The binder covered a surface formed by a short helix, a neighbouring strand and the loops around them, where hydrophobic side chains lay among charged ones. This surface belonged to a DUF4174 domain-containing protein from Vibrionaceae, and the binder was a nanobody (VHH). All structures and binding effects described here were computed, and none was measured.

Target sequence: MCRLPLLALIAFSASVASYPAYEPSWTHRSILYFAPSEDEYVRQFLYETLTNECALKERDVVTLVMTHDGFTEPSWLKLEFDVAKLAKIYRIDEEEHTAILIGKDGEEKYRWGKETDWSFINELIDSMPMRQREMRLQGSPCSI

Starting nanobody sequence: EVQLVESGGGLVQAGGSLRLSCVASGIFNDGKVFAWYRQPPGNERDWVATILGDSTKYADSVKGRFTVSRDNAKNTLYLQMNSLEPEDTATYYCWDFQENIWGQGTLVTVSS

The predicted pose of the binder on its target:
């Protein structure tokens, strides 16, 4: 039978809200943030996810932080995923900060460095055809 | 069917300037997202710049030297490359983010 369903996908037996780094979720987008250690840039990123929570939730974005030295947020991430294998699959330089936006289709859409321009990321997500349909159906209520 | 055609590549001396063009046959408005990538000889494709409306982003290696822009009336994406270095030698591609379509590329060679 066809082996194509294993297109470098992480094989997890998690729920339907699983980590779709390698397959379509159709329910959420992901930002994967890789760093060498839990440093000032990681702490800043985590703070910013809290201050942008409404915008992220409106766009169905899940944020995942992983460091080479073993820190993860959420903390269960390292229990469900092989972080080193994820970093290898996405060709992450262990000594650099790399963030990756993954669409609901499981495809990498954009990657950037240690600092996040949330306005640009939100605008990029809003440019996607599926996101534009979502906005027509539910609006864009996060104007606080 | 969307098509992208790059042009403007060539041989240039280090420190020189070059402007690349990418003409698109499909929808070309402020809602379209385009990017420039480059592939150095024998290497993988590297991101160079992205443009969404008036918003622009650049790789650190080209920041301050390269400028991406668009002319919606001409369906054309531009990459202005200044202060060129031998490390900028590559085939340059434009990419339509929404359609996931690449141009055929234009070769830029920077001599020392």
């Amino acid at each position: 039978m066809c082996r194509l369903p294993l297109l470098a996908l992480i094989a997890f037996s998690a729920s339907v809200a699983s980590y779709p780094a390698y397959e379509p979720s159709w329910t959420h987008r992901s930002i994967l943030y890789f760093a060498p250690s839990e440093d000032e840039y990681v702490r800043q990123f985590l703070y910013e996810t809290l201050t942008n929570e409404c915008a992220l939730k409106e766009r169905d974005v899940v944020t995942l932080v992983m460091t080479h030295d073993g820190f993860t947020e959420p903390s269960w991430l390292k229990l469900e995923f092989d972080v080193a294998k994820l970093a290898k699959i996405y060709r992450i330089d262990e000594e650099e900060h790399t963030a990756i936006l993954i669409g609901k289709d499981g495809e990498e859409k954009y990657r950037w460095g240690k600092e996040t321009d949330w306005s640009f990321i939100n605008e990029l997500i809003d440019s996607m055809p599926m996101r534009q349909r979502e906005m027509r159906l539910q609006g864009s209520p996060c104007s606080i | 069917e969307v098509q992208l055609v790059e042009s403007g590549g060539g041989l240039v001396q280090a420190g020189g300037s070059l402007r690349l063009s990418c003409v698109a046959s499909g929808i070309f408005n402020d809602g379209k997202v385009f990017a420039w990538y480059r592939q150095p000889p024998g290497n993988e494709r590297d991101w160079v710049a992205t443009i969404l409306g008036d918003s622009t982003k650049y790789a650190d290696s080209v920041k301050g030297r390269f400028t991406v822009s668009r002319d919606n009336a001409k369906n054309t994406l531009y990459l202005q490359m200044n202060s060129l270095e031998p490390e900028d030698t590559a085939t340059y591609y434009c990419w339509d983010f929404q359609e996931n379509i690449w141009g055929q590329g234009t070769l830029v060679t920077v001599s020392s």

Residues were numbered sequentially along each chain, not by an antibody scheme. Every mutation was in the binder, and each candidate was built from and compared with the working design, the best one up to that point.

## Candidate 1

L52I altered a CDR2 leucine that rested against E123 and L124 on the target helix. The variant was predicted to bind more loosely than the working design and was set aside. It gave no reliable pose. Isoleucine is as hydrophobic as leucine but branches nearer the backbone, so shape may have mattered here.

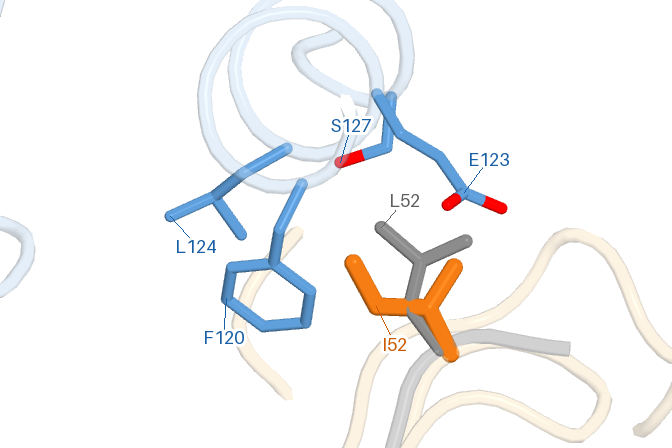
L52I near target F120, E123, L124 and S127, with the old side chain gray, the new one orange and target residues blue. Here and below, any dashes link polar atoms that lie close in one sampled model; the description keeps to bonds found in a majority of the models.

## Candidate 2

K57L replaced a CDR2 lysine that lay against target F120 and formed a salt bridge with target D117. The model flagged a possible affinity loss, and the lysine stayed. No dependable pose emerged, plausibly because leucine could offer hydrophobic contact but no charge to pair with D117.

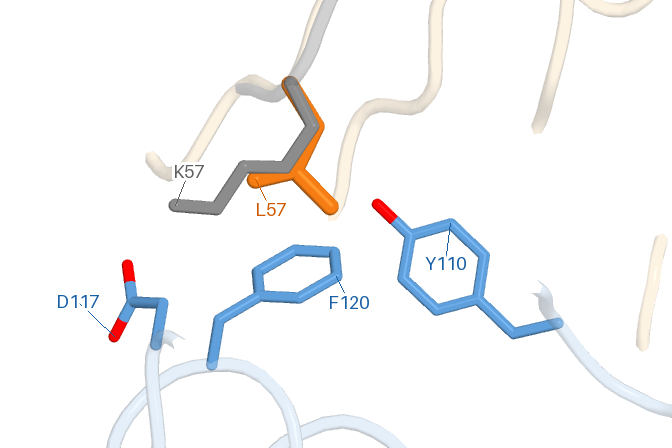
K57L laid onto the earlier design's pose, with target Y110, D117 and F120.

## Candidate 3

K57M was combined with F97D and Q98S in CDR3. K57 had paired with target D117, F97 had contacted target K109, L124 and M128, and Q98 had hydrogen-bonded to the backbone of target S127. Predicted affinity came out behind, and the candidate was dropped. Its placement was uncertain. The lost salt bridge, a carboxylate beside hydrophobic residues and a shortened hydrogen-bond donor could each have contributed.

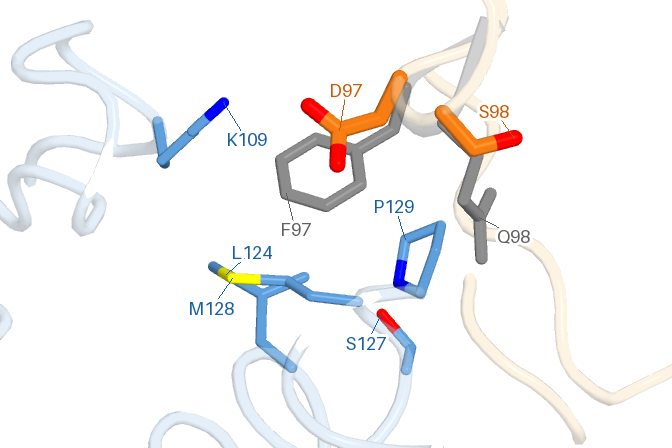
F97D and Q98S laid onto the earlier design's pose, with target K109, L124, S127, M128 and P129.

## Candidate 4

T50S, L52I and F97Y changed a CDR2 threonine that grazed target Y110 and F120, the leucine against the helix, and the phenylalanine beside target M128. Computed affinity decreased, so none was kept. The complex could not be modelled with confidence. L52I had already been unfavorable alone, leaving the effects of the other mutations unclear.

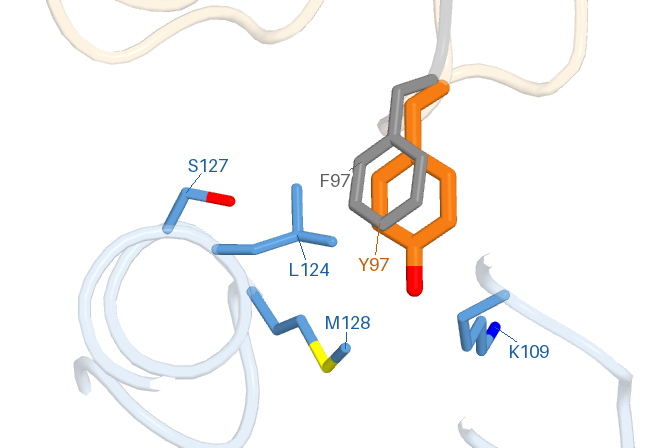
F97Y laid onto the earlier design's pose, with target K109, L124, S127 and M128.

## Candidate 5

L52R and F97L replaced hydrophobic residues that both contacted target L124. With them, the binder was expected to hold the target more loosely, and the working design stood. No trustworthy pose was found. Arginine might have paired with target E123 but probably suited L124 poorly, although its effect could not be separated from that of F97L.

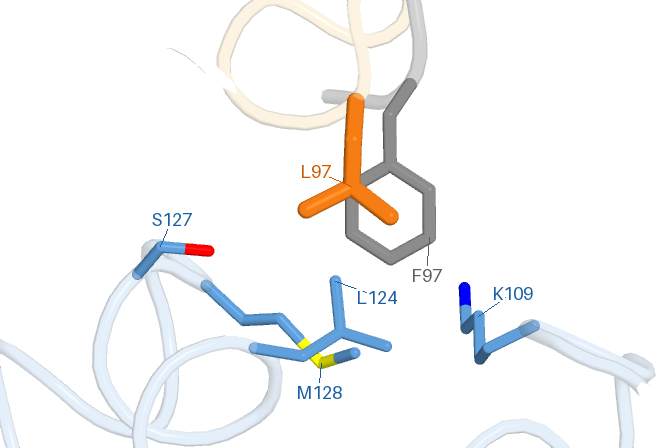
F97L with target K109, L124, S127 and M128.

## Candidate 6

L52A trimmed the side chain lying against target E123 and L124 to a methyl group. The binder was predicted to engage the target less readily, and leucine was retained. The pose was unresolved. Together with L52I, this suggested that the helix needed both the reach and the shape of leucine.

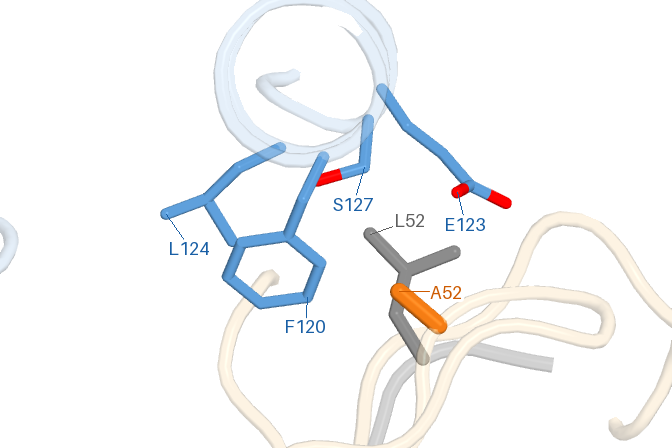
L52A with target F120, E123, L124 and S127.

## Candidate 7

F97A removed the ring that contacted target K109, L124 and M128, while N100S changed a CDR3 asparagine with no steady target contact. The pair was predicted to bind more tightly and was carried forward.

A97 only brushed K109 and M128, and S100 hydrogen-bonded to target E107. Binder W95 gained contact with K109 and binder Q98 with M128, while binder K57 lost its packing against D117. Removing the ring may have let CDR3 settle closer, but the new hydrogen bond could equally have explained the gain.

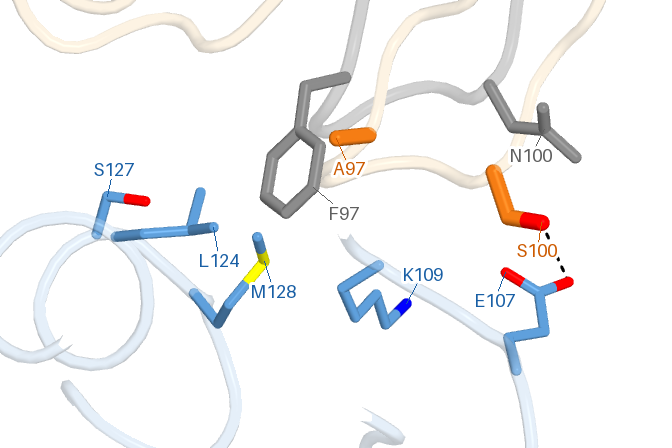
F97A and N100S with target E107, K109, L124, S127 and M128.

## Candidate 8

G31A changed a CDR1 glycine that grazed target S127, and S100R replaced the serine bonded to target E107. The model flagged a large affinity loss, and both were discarded. No reliable pose remained. Arginine could have complemented E107, but it may have been too bulky or been repelled by target K109. Alanine might also have strained CDR1.

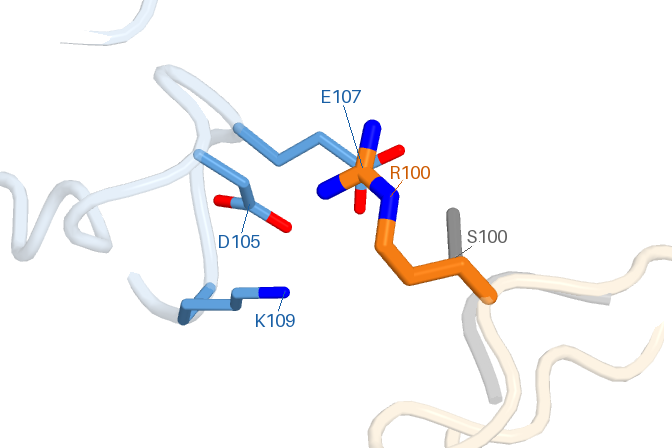
S100R laid onto the earlier design's pose, with target D105, E107 and K109.

## Candidate 9

G53K added a long, positive side chain at a CDR2 position with no steady target contact. Its predicted affinity came out ahead, and it joined the working design. K53 made only glancing contact with target E123, so the benefit may have come from general attraction to the acidic side of the helix.

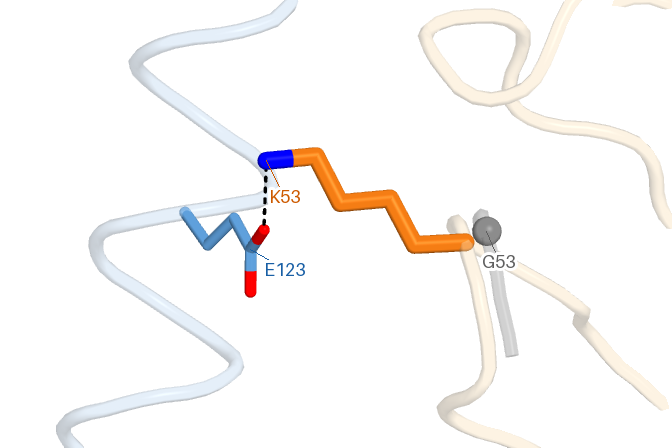
G53K with target E123.

## Candidate 10

K53Y, S55F and W95Y replaced the lysine near target E123, a CDR2 serine against target F120, and the CDR3 tryptophan against target E107 and K109. Computed affinity fell sharply, and the candidate was rejected. It could not be placed with confidence. Lost charge, added bulk in CDR2 and a smaller ring in CDR3 were all possible causes.

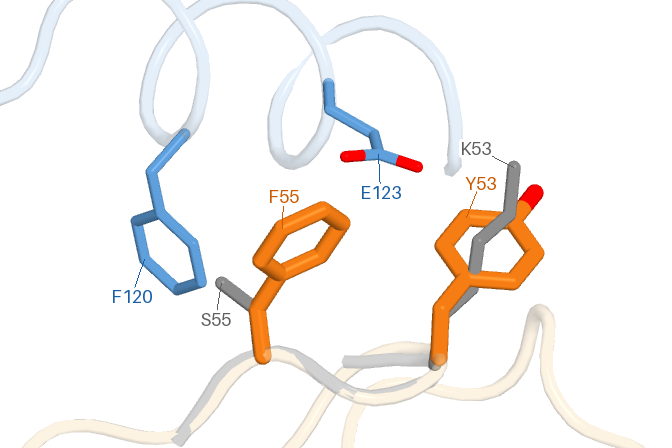
S55F and K53Y laid onto the earlier design's pose, with target F120 and E123.

## Candidate 11

G31S and S55D changed the glycine skimming target S127 and the serine against target F120. The binder was expected to bind about as before, so the working design was unchanged. S31 still skimmed S127, and D55 kept the F120 contact while bringing its negative charge near target D117. Any repulsion was apparently small or offset.

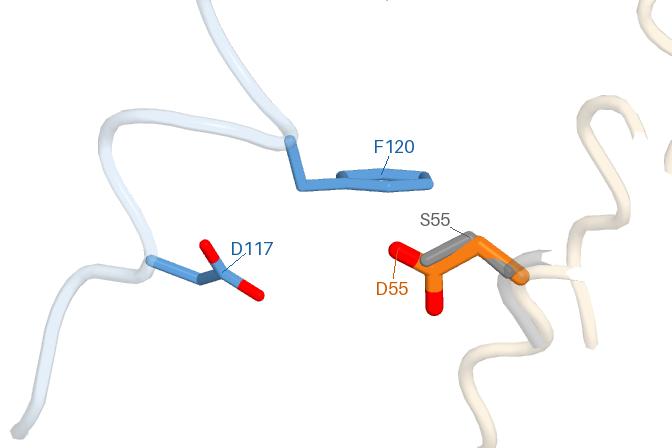
S55D with target D117 and F120.

## Candidate 12

T56V exchanged a hydroxyl for a methyl group at a CDR2 position without steady target contact. The binder was predicted to engage the target more readily, and the mutation was kept. V56 also stayed clear of the target, so the contacts did not explain the gain.

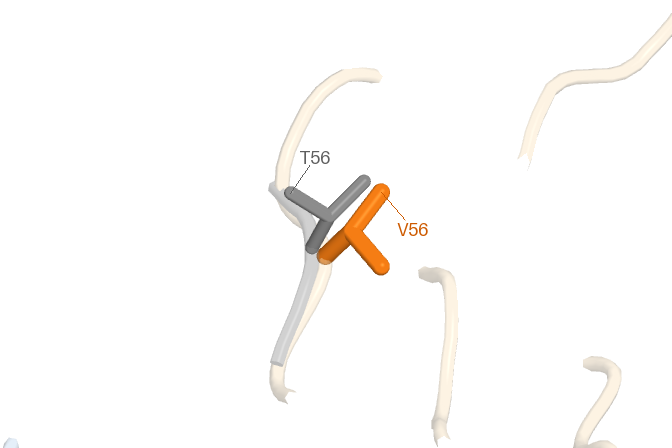
T56V, with no target residue close enough to be drawn.

## Candidate 13

K57L, Q98Y and S100H replaced the polar partners of target D117, S127 and E107, respectively. K57 had also contacted target Y110 and F120, and Q98 target M128 and P129. Predicted binding was far looser, and none was adopted. No dependable pose emerged. K57L had been unfavorable alone, and disturbing the CDR3 hydrogen bonds may have compounded the loss.

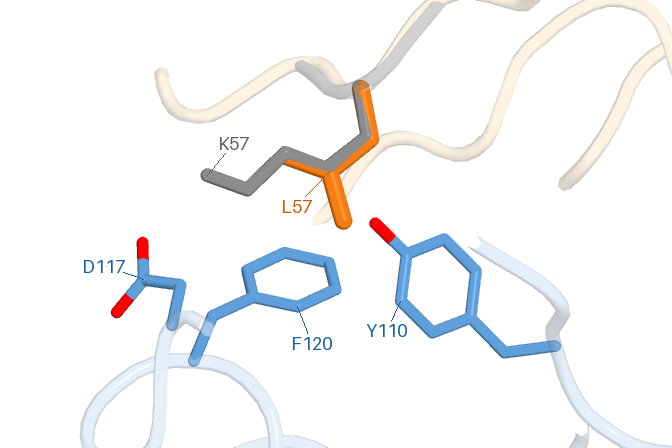
K57L laid onto the earlier design's pose, with target Y110, D117 and F120.

## Candidate 14

A97Y put an aromatic ring where alanine had lightly touched target K109 and M128. The model flagged a large drop in affinity, and alanine stayed.

Y97 contacted target K109, L124 and M128 and hydrogen-bonded to the K109 backbone. However, binder W95 lost its contacts with E107 and K109, and the backbone hydrogen bond between binder R45 and target R91 disappeared. The ring seemed to win its own contacts at the expense of the wider interface.

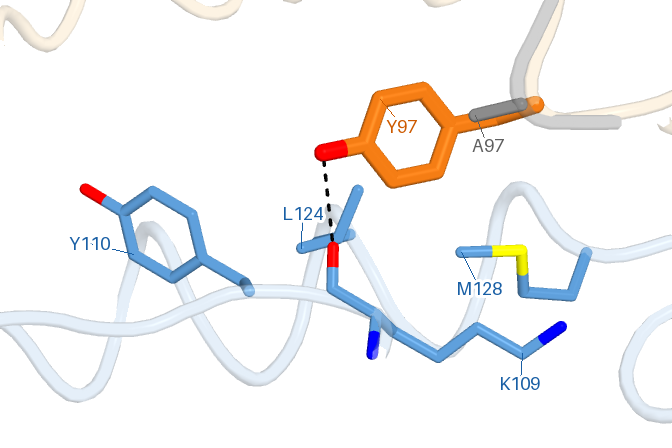
A97Y with target K109, Y110, L124 and M128, the old binder laid onto the new pose.

## Candidate 15

L52P and S100P replaced the leucine against target F120, E123 and L124 and the serine bonded to target E107. Predicted affinity came out far behind, and both were dropped. The pose was uncertain. Proline lacked leucine's reach and serine's hydroxyl, and it may also have distorted either loop.

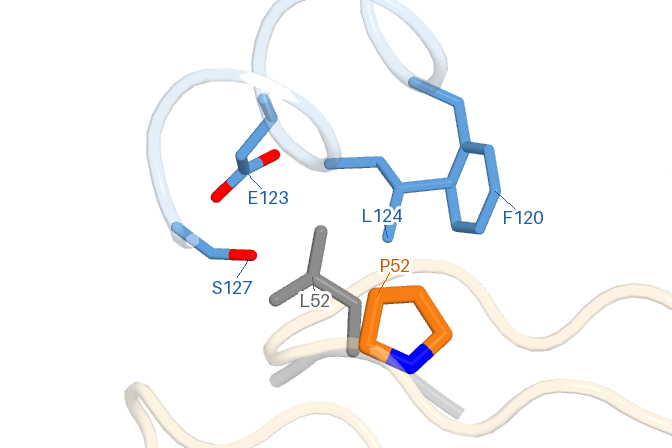
L52P laid onto the earlier design's pose, with target F120, E123, L124 and S127.

## Candidate 16

N29A, S55R and A97V changed a CDR1 asparagine with no steady target contact, the serine against target F120, and the alanine brushing target K109 and M128. Computed affinity increased, and all were carried forward.

R55 kept the F120 contact, formed salt bridges with target D117 and E123, and hydrogen-bonded to target S119. V97 sat more firmly against K109 and M128, while A29 made no steady contact. Charge pairing and a snugger fit both plausibly helped, but no mutation was tested alone.

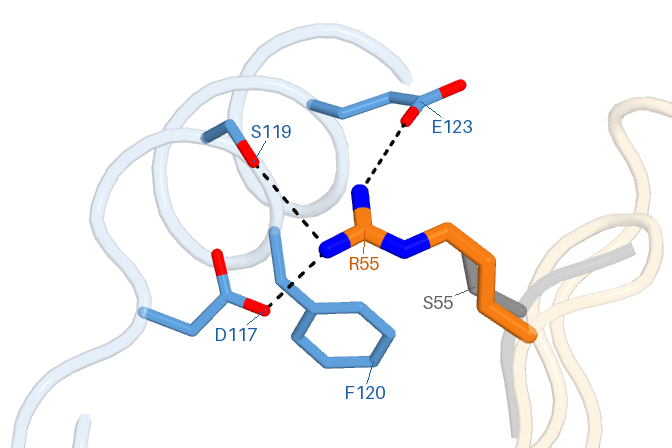
S55R with target D117, S119, F120 and E123.

## The best design

Candidate 16 was the best overall, carrying N29A, G53K, S55R, T56V, F97V and N100S relative to the start. It was predicted to bind far better than the starting nanobody, with a confidently modelled interface.

Final sequence: EVQLVESGGGLVQAGGSLRLSCVASGIFADGKVFAWYRQPPGNERDWVATILKDRVKYADSVKGRFTVSRDNAKNTLYLQMNSLEPEDTATYYCWDVQESIWGQGTLVTVSS

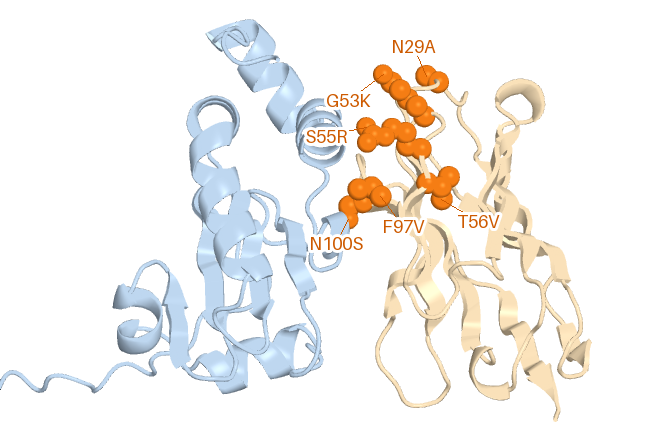
The final complex, with the target pale blue, the binder pale orange and side chains that differ from the start as orange spheres.

## What the predictions favored

Along the target helix, the predictions favored hydrophobic contact bordered by positive charge. Binder L52 lay against F120, E123 and L124, with binder V33 also on L124, while binder K53, R55 and K57 paired with the acidic D117 and E123. In CDR3, they favored a compact hydrophobic residue at 97 and tryptophan at 95, both against target K109, with Q98 and S100 hydrogen-bonding to target S127 and E107. Binder W47 and T50 covered target Y110, and binder D46 paired with target R91, although these positions were not tested individually.

The clearest changes to avoid were replacing L52, removing the charge of K57 and placing tyrosine at 97. Arginine, histidine and proline at 100 were also disfavored, though only in combination with other mutations.